The target is a DUF995 domain-containing protein from Alphaproteobacteria.

Target sequence: MRFHFKSFAMLTMLVGSFTACCSAVNALEINAKNTAGILTAITDKKLINDKGYIILKSDGKIEGMSDGKSVTGDWSEKDGFYCRSMAVGDGRVDIDCQIILNTDDGLIFHRHKGAGRKVGPYKAQ

Starting nanobody binder, numbered sequentially: DVQLVESGGGLVQAGGSLRLSCAASGFTFSDSDMYWGRQAPGKGREWVSGIRRGGDKTAYASSVKGRFTISRDNAKNTLYLQMNNLKPEDTALYYCVKADGYSPNLNPNTEFYDYWGQGTQVTVSS

Predicted structure:
Amino acid sequence: MRFHFKSFAMLTMLVGSFTACCSAVNALEINAKNTAGILTAITDKKLINDKGYIILKSDGKIEGMSDGKSVTGDWSEKDGFYCRSMAVGDGRVDIDCQIILNTDDGLIFHRHKGAGRKVGPYKAQ
Amino acid sequence: DVQLVESGGGLVQAGGSLRLSCAASGFTFSDSDMYWGRQAPGKGREWVSGIRRGGDKTAYASSVKGRFTISRDNAKNTLYLQMNNLKPEDTALYYCVKADGYSPNLNPNTEFYDYWGQGTQVTVSS
């Protein structure tokens, strides 16, 4: 399963900065290329896909919505990886550590420290 | 590495039956809940059915309940889907999914799960 940011152009404009990595007026500029730097840039920002959104909060919590179900959870940066576990509705998603890729189409989450599925793209707002 | 290999798909006339299998390896099959999903042409992925690791609880999408039966053989590391009274709207790529978490009602948001098979095509002609 992959997410696509088909509606990226609908994002609100951000005054000040624009980058080559983002095409929409409201897109968050992300210059970092490694996972730790990307996490710093996207903390407390809404990461949007076609199913909903997630927010990686600065207190280490996750909040969001996916297919009408609430998403909560915990995340951290560990050894250069994004590590998280979640509750989605009544269900749970096991902890996994991932690489985040900053691509022209948005953020891609590469599961299992880069050995698993690529999930995304997400657009940061 | 986790591998999930589906088989048993094919072309069948409406009203017919097929039995899908999913051979699992690379993990302790009997410790994992398992699911079937499908993707019809031009449509998103759809949850079809789930089964608890012990086989004692099952769940079905309303569109297939009463026609499809999920089962598992933990000794053979194999998941099954018996599909009866097939309809043209059942035409899809069918894939099995290993749990990567827990779903109390066996209907998880599999977008957050990692391990899916590549699928087996089921085509139901009218």

All structures and outcomes are computed rather than measured, with each mutation's effect inferred from how a model scores the interface.

## Variant 1

What does Y102→Q, in the binder's CDR3 loop, do?

Prediction: It is expected to reduce affinity. Y102 rests against target R92, and their backbones share a hydrogen bond. With glutamine, no reliable complex emerges, suggesting that the ring's packing matters.

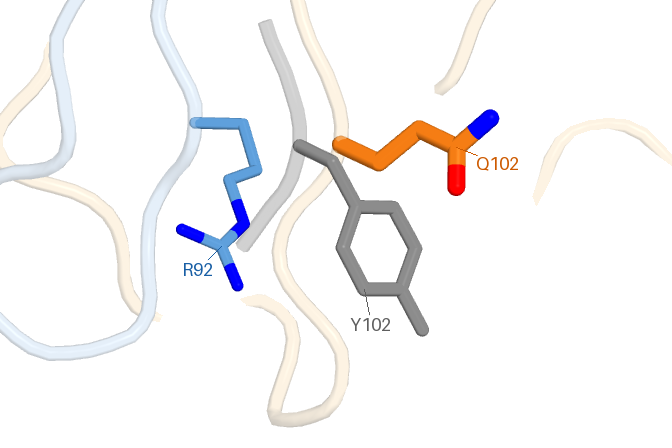
Y102→Q beside target R92, with the old side chain gray, the new one orange and target residues blue. Here and below, any dashes link polar atoms that lie close in one sampled model; the discussion ignores those that don't recur across predictions.

## Variant 2

How does P104→G in CDR3 fare?

Prediction: The mutation is computed to be unfavorable. P104 sits against D90 in a target loop. Glycine removes the ring and frees the backbone, which may explain why the binder's placement becomes uncertain.

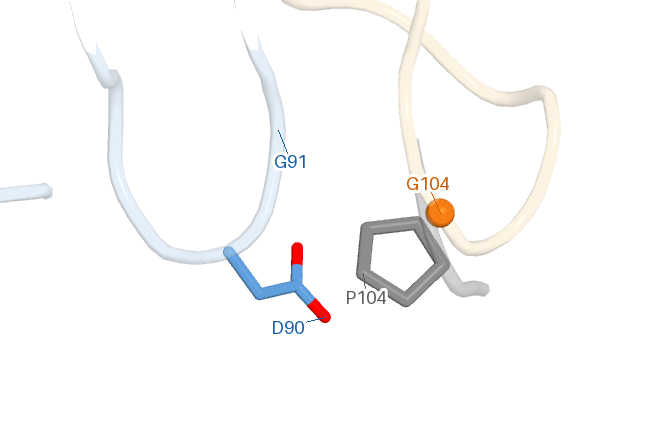
P104→G with target D90 and G91.

## Variant 3

What follows from N109→S in CDR3?

Prediction: It is predicted to be harmless, with no clear gain, so the parent sequence stays. N109 touches target V88 and hydrogen-bonds to K69 and the S66 backbone. Serine bonds to target S66 and D67 instead. Among other shifts, binder T110 gains bonds to target D67, while binder D114 and Y115 lose contacts with target H112. These changes appear to cancel.

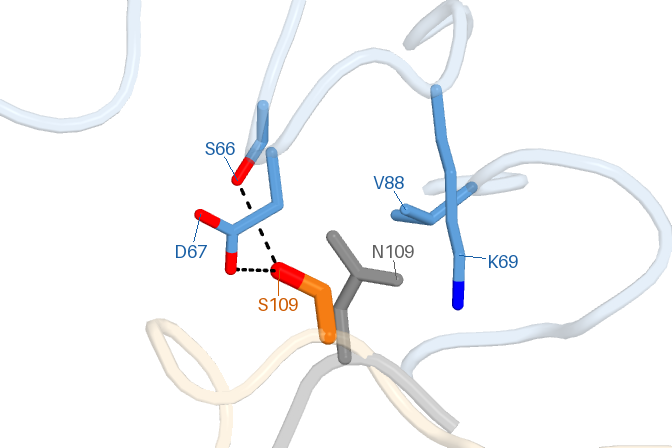
N109→S with target S66, D67, K69 and V88.

## Variant 4

How does P104→Q compare with the parent sequence?

Prediction: It is inferior by the score. Proline's contact with target D90 gives way to an unresolved pose. Glutamine supplies the side chain that glycine lacks, so proline's shape or rigidity seems to be what counts.

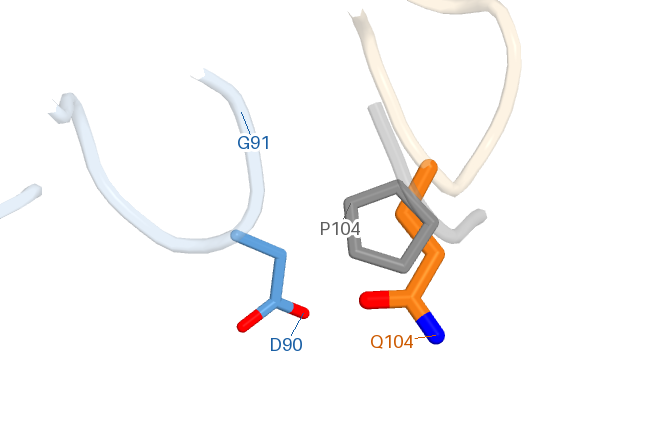
P104→Q near target D90 and G91.

## Variant 5

What is the effect of G101→D in CDR3?

Prediction: Affinity is expected to fall sharply. The G101 backbone hydrogen-bonds to target D94, whereas the variant has no dependable pose. Aspartate may crowd this close approach and repel the acidic D94.

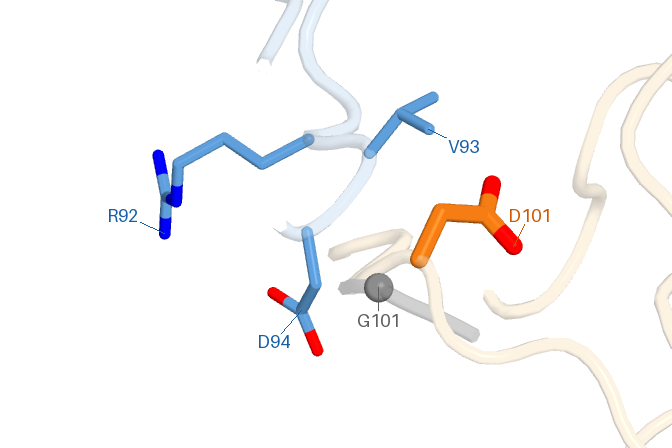
G101→D with target R92, V93 and D94.

## Variant 6

What happens when D100→R reverses a CDR3 charge?

Prediction: This is computed to be highly unfavorable. D100 forms a backbone hydrogen bond with target D94, despite their like charges. Arginine should relieve that repulsion, yet the binder cannot be placed reliably. Its length, or its charge near target R111, may be responsible.

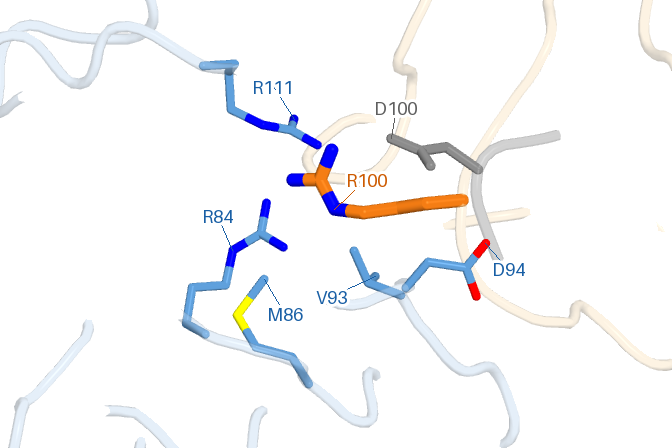
D100→R overlaid on the parent sequence's pose, with target R84, D94 and R111.

## Variant 7

Where does P104→N leave the design?

Prediction: It is far inferior by the score. The proline that meets target D90 is gone, and no convincing arrangement forms. Lost rigidity is again plausible, though the contacts do not explain why asparagine costs more than glycine or glutamine.

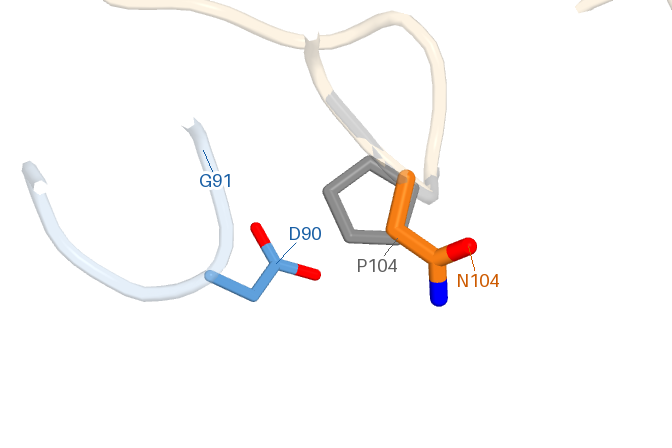
P104→N beside target D90 and G91.

## Variant 8

What comes of exchanging rings with Y102→H?

Prediction: The exchange is predicted to be harmful. Tyrosine lies against target R92, while histidine leaves the binding mode uncertain. Aromaticity alone seems insufficient, perhaps because a smaller, more polar ring covers the arginine less well.

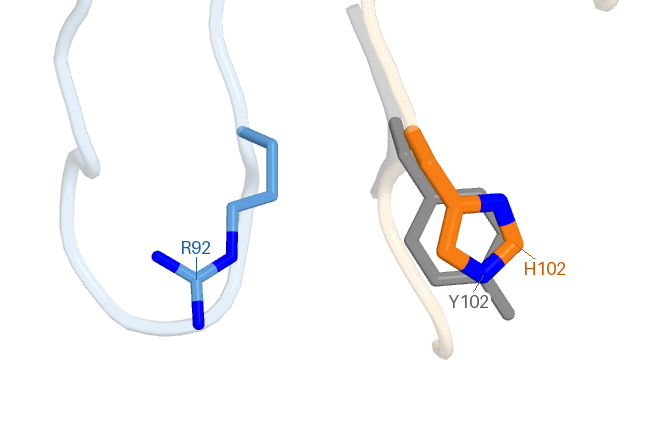
Y102→H with target R92.

## Variant 9

How does the binder respond to E111→Y in CDR3?

Prediction: A large loss of affinity is expected. E111 leans on target K51 and hydrogen-bonds to target S66. Tyrosine yields no trustworthy complex, possibly because it is too bulky here and removes a negative charge beside the lysine.

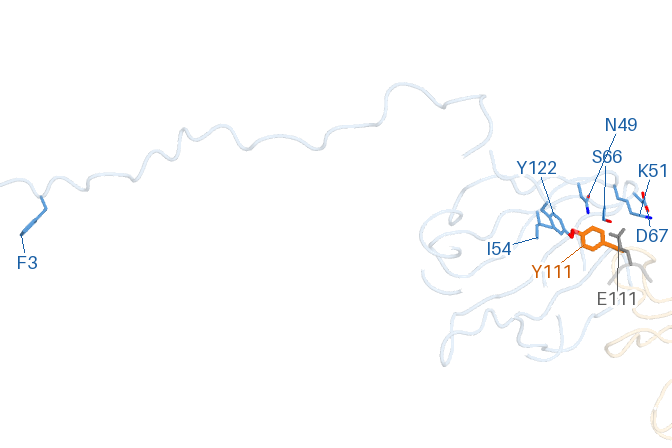
E111→Y among target residues including K51, S66 and D67.

## Variant 10

What does G101→R do to the design?

Prediction: It is computed to be very unfavorable. Glycine's backbone bond to target D94 is replaced by an ill-defined interface. Since both charges fare badly here, limited room or a need for glycine's flexibility is the likelier cause.

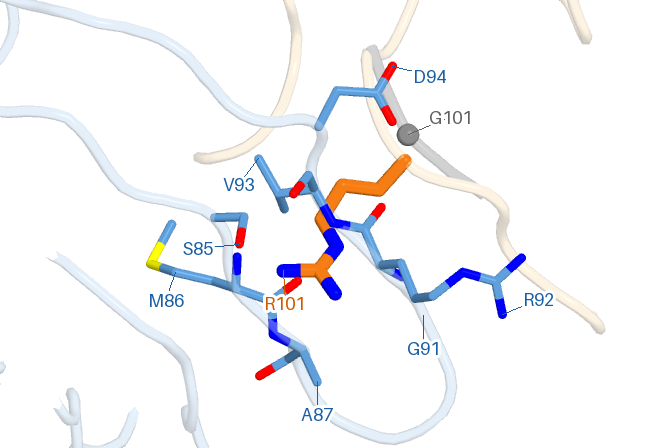
G101→R superimposed on the parent sequence's pose, near target R92, V93 and D94.

## Variant 11

How does D114→S, late in CDR3, perform?

Prediction: It is predicted to be very harmful. Although close to the acidic target D96, D114 forms a salt bridge with target R111 and a hydrogen bond with H112, packing against both. Neutral serine cannot make that bridge, which may be why no clear pose results.

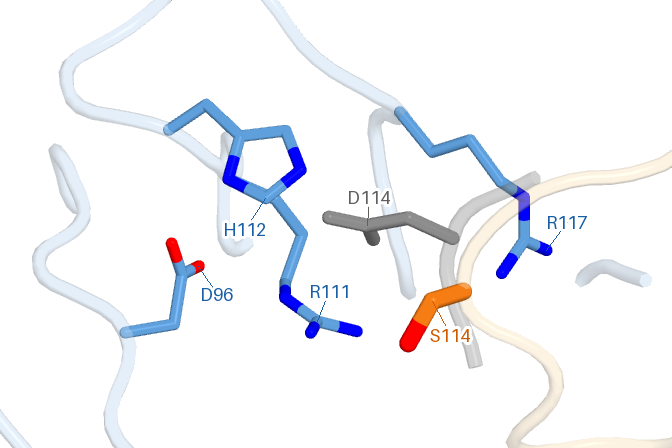
D114→S laid onto the parent sequence's pose, with target D96, R111, H112 and R117.

## Variant 12

What results from Y102→D?

Prediction: The variant is inferior by the score. Aspartate could in principle pair with target R92, but the complex is poorly defined. As with glutamine and histidine, losing tyrosine's broad contact with that arginine probably matters most.

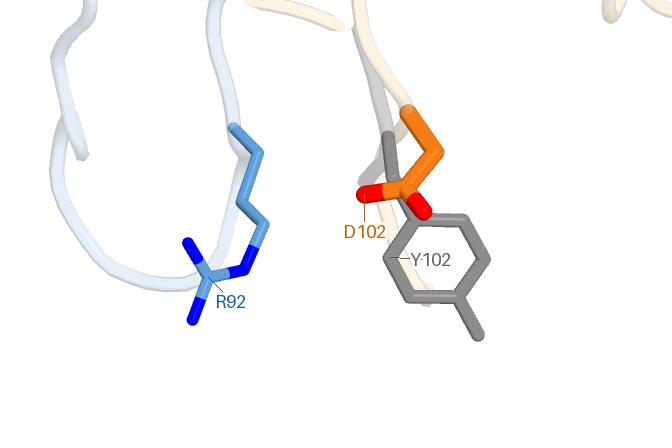
Y102→D next to target R92.

## Variant 13

How does F112→Q in CDR3 fare?

Prediction: It is expected to enhance affinity greatly, and the variant becomes the parent sequence. F112 nestles among target S66, M86, V88 and V93, with a backbone hydrogen bond to R111. Glutamine instead bonds to the target R92 backbone.

Binder E111 now packs against target M86 and V88, and the binder D100 side chain bonds to the target D94 backbone, while binder D114 and Y115 give up some contacts with target H112. Removing the ring may let the loop settle better while keeping the hydrophobic patch covered.

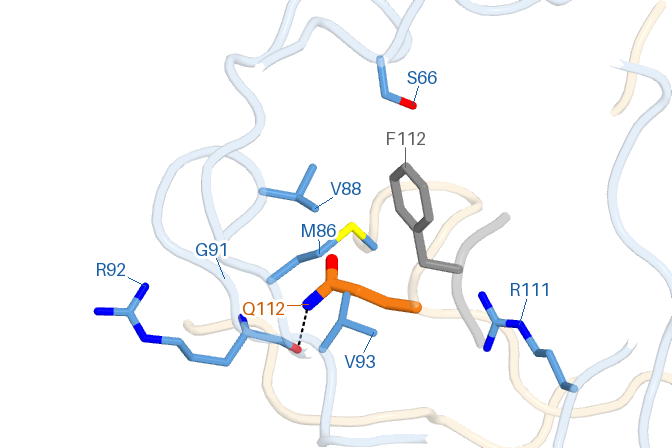
F112→Q with target S66, M86, V88, R92 and V93.

## Variant 14

With Q112 in place, what does D100→T do?

Prediction: It is computed to be strongly unfavorable. In this parent sequence, D100 bonds to the target D94 backbone and forms a salt bridge with target R111. Threonine gives no reliable pose, suggesting that these interactions outweigh any repulsion from D94.

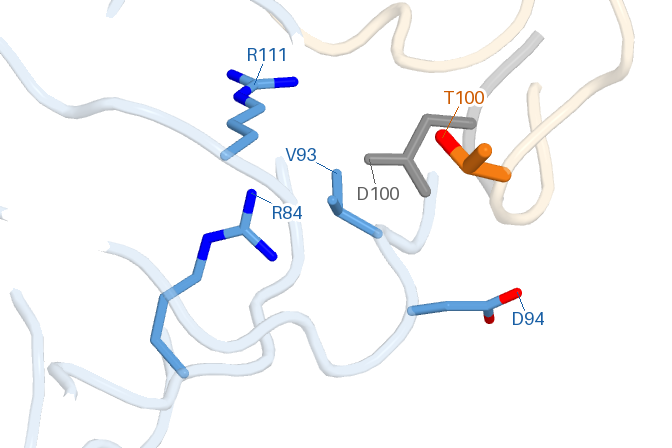
D100→T with target R84, V93, D94 and R111.

## Variant 15

What is the outcome of G101→E in the same parent sequence?

Prediction: It is expected to reduce affinity severely. G101 now only grazes target R92, V93 and D94, yet glutamate leaves the binder without a settled position. Light contact apparently does not mean that a side chain will fit.

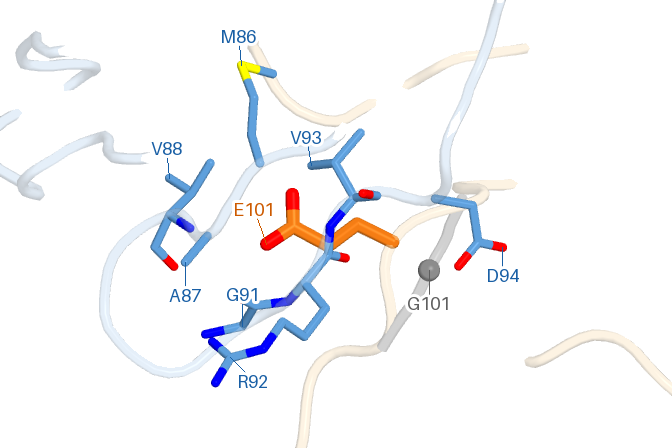
G101→E overlaid on the parent sequence's pose, near target R92, V93 and D94.

## Variant 16

What follows from T110→N in CDR3?

Prediction: The mutation is predicted to be helpful and joins Q112 in the parent sequence. T110 reaches target R117 through a backbone hydrogen bond. Asparagine keeps it, adds a side-chain bond to R117 and rests against target K51. Binder N109 meanwhile shifts its bonding from target S66 to the V88 backbone. The amide oxygen, a good acceptor for arginine, plausibly explains the gain.

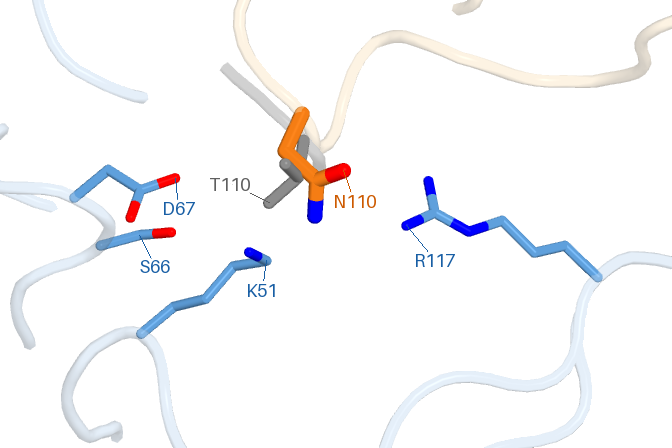
T110→N with target K51, S66, D67 and R117.

## Variant 17

With N110 and Q112 present, how does D100→F compare?

Prediction: It is inferior by the score. Phenylalanine trades aspartate's hydrogen bond and salt bridge for packing against target V93, D94, D96, R111 and H112. Despite new contacts elsewhere, binder N110 loses its packing with target K51, and binder E111 its salt bridge with target R111. Added surface apparently cannot replace the charge pairing.

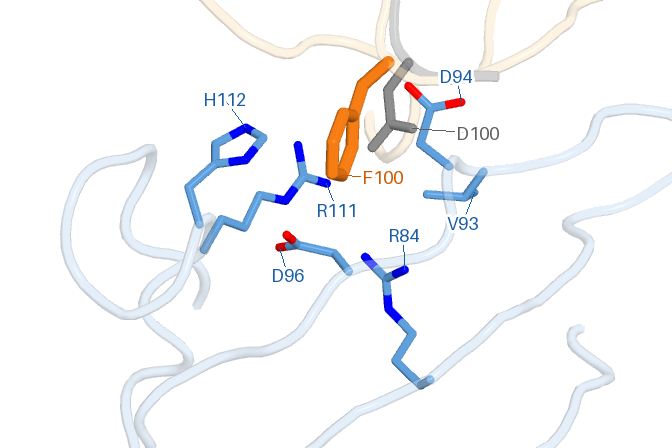
D100→F with target V93, D94, D96, R111 and H112.

## What the predictions favor

The best design overall carries T110→N/F112→Q and is predicted to be far superior to the start.

Final sequence: DVQLVESGGGLVQAGGSLRLSCAASGFTFSDSDMYWGRQAPGKGREWVSGIRRGGDKTAYASSVKGRFTISRDNAKNTLYLQMNNLKPEDTALYYCVKADGYSPNLNPNNEQYDYWGQGTQVTVSS

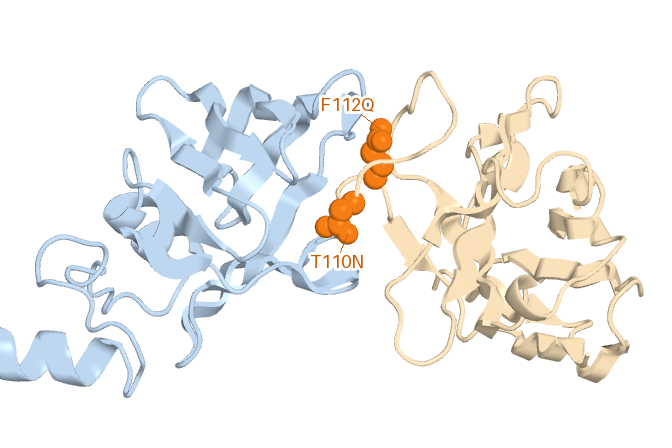
The final complex, with the target pale blue, the binder pale orange and the mutated side chains as orange spheres.

CDR3 carries the modelled interface. The predictions favor amides at binder positions 110 and 112: asparagine to engage target K51 and R117, and glutamine to reach the target R92 backbone. They also favor acidic residues at 100, 111 and 114. In the final design, D100 and E111 pair with target R111, E111 covers target M86 and V88, and D114 bonds to target H112.

Along target D90 to D94, the preferred binder residues are the tiny G101, the broad aromatic Y102 and the rigid P104. Binder position 109 accepts asparagine or serine in the starting design, while binder Y113, Y115 and framework W116 make contacts but remain untested.

The predictions disfavor charged side chains at binder position 101, smaller polar ones at 102, flexible replacements for P104, and loss of the acids at 100, 111 or 114, even where a like charge lies nearby on the target.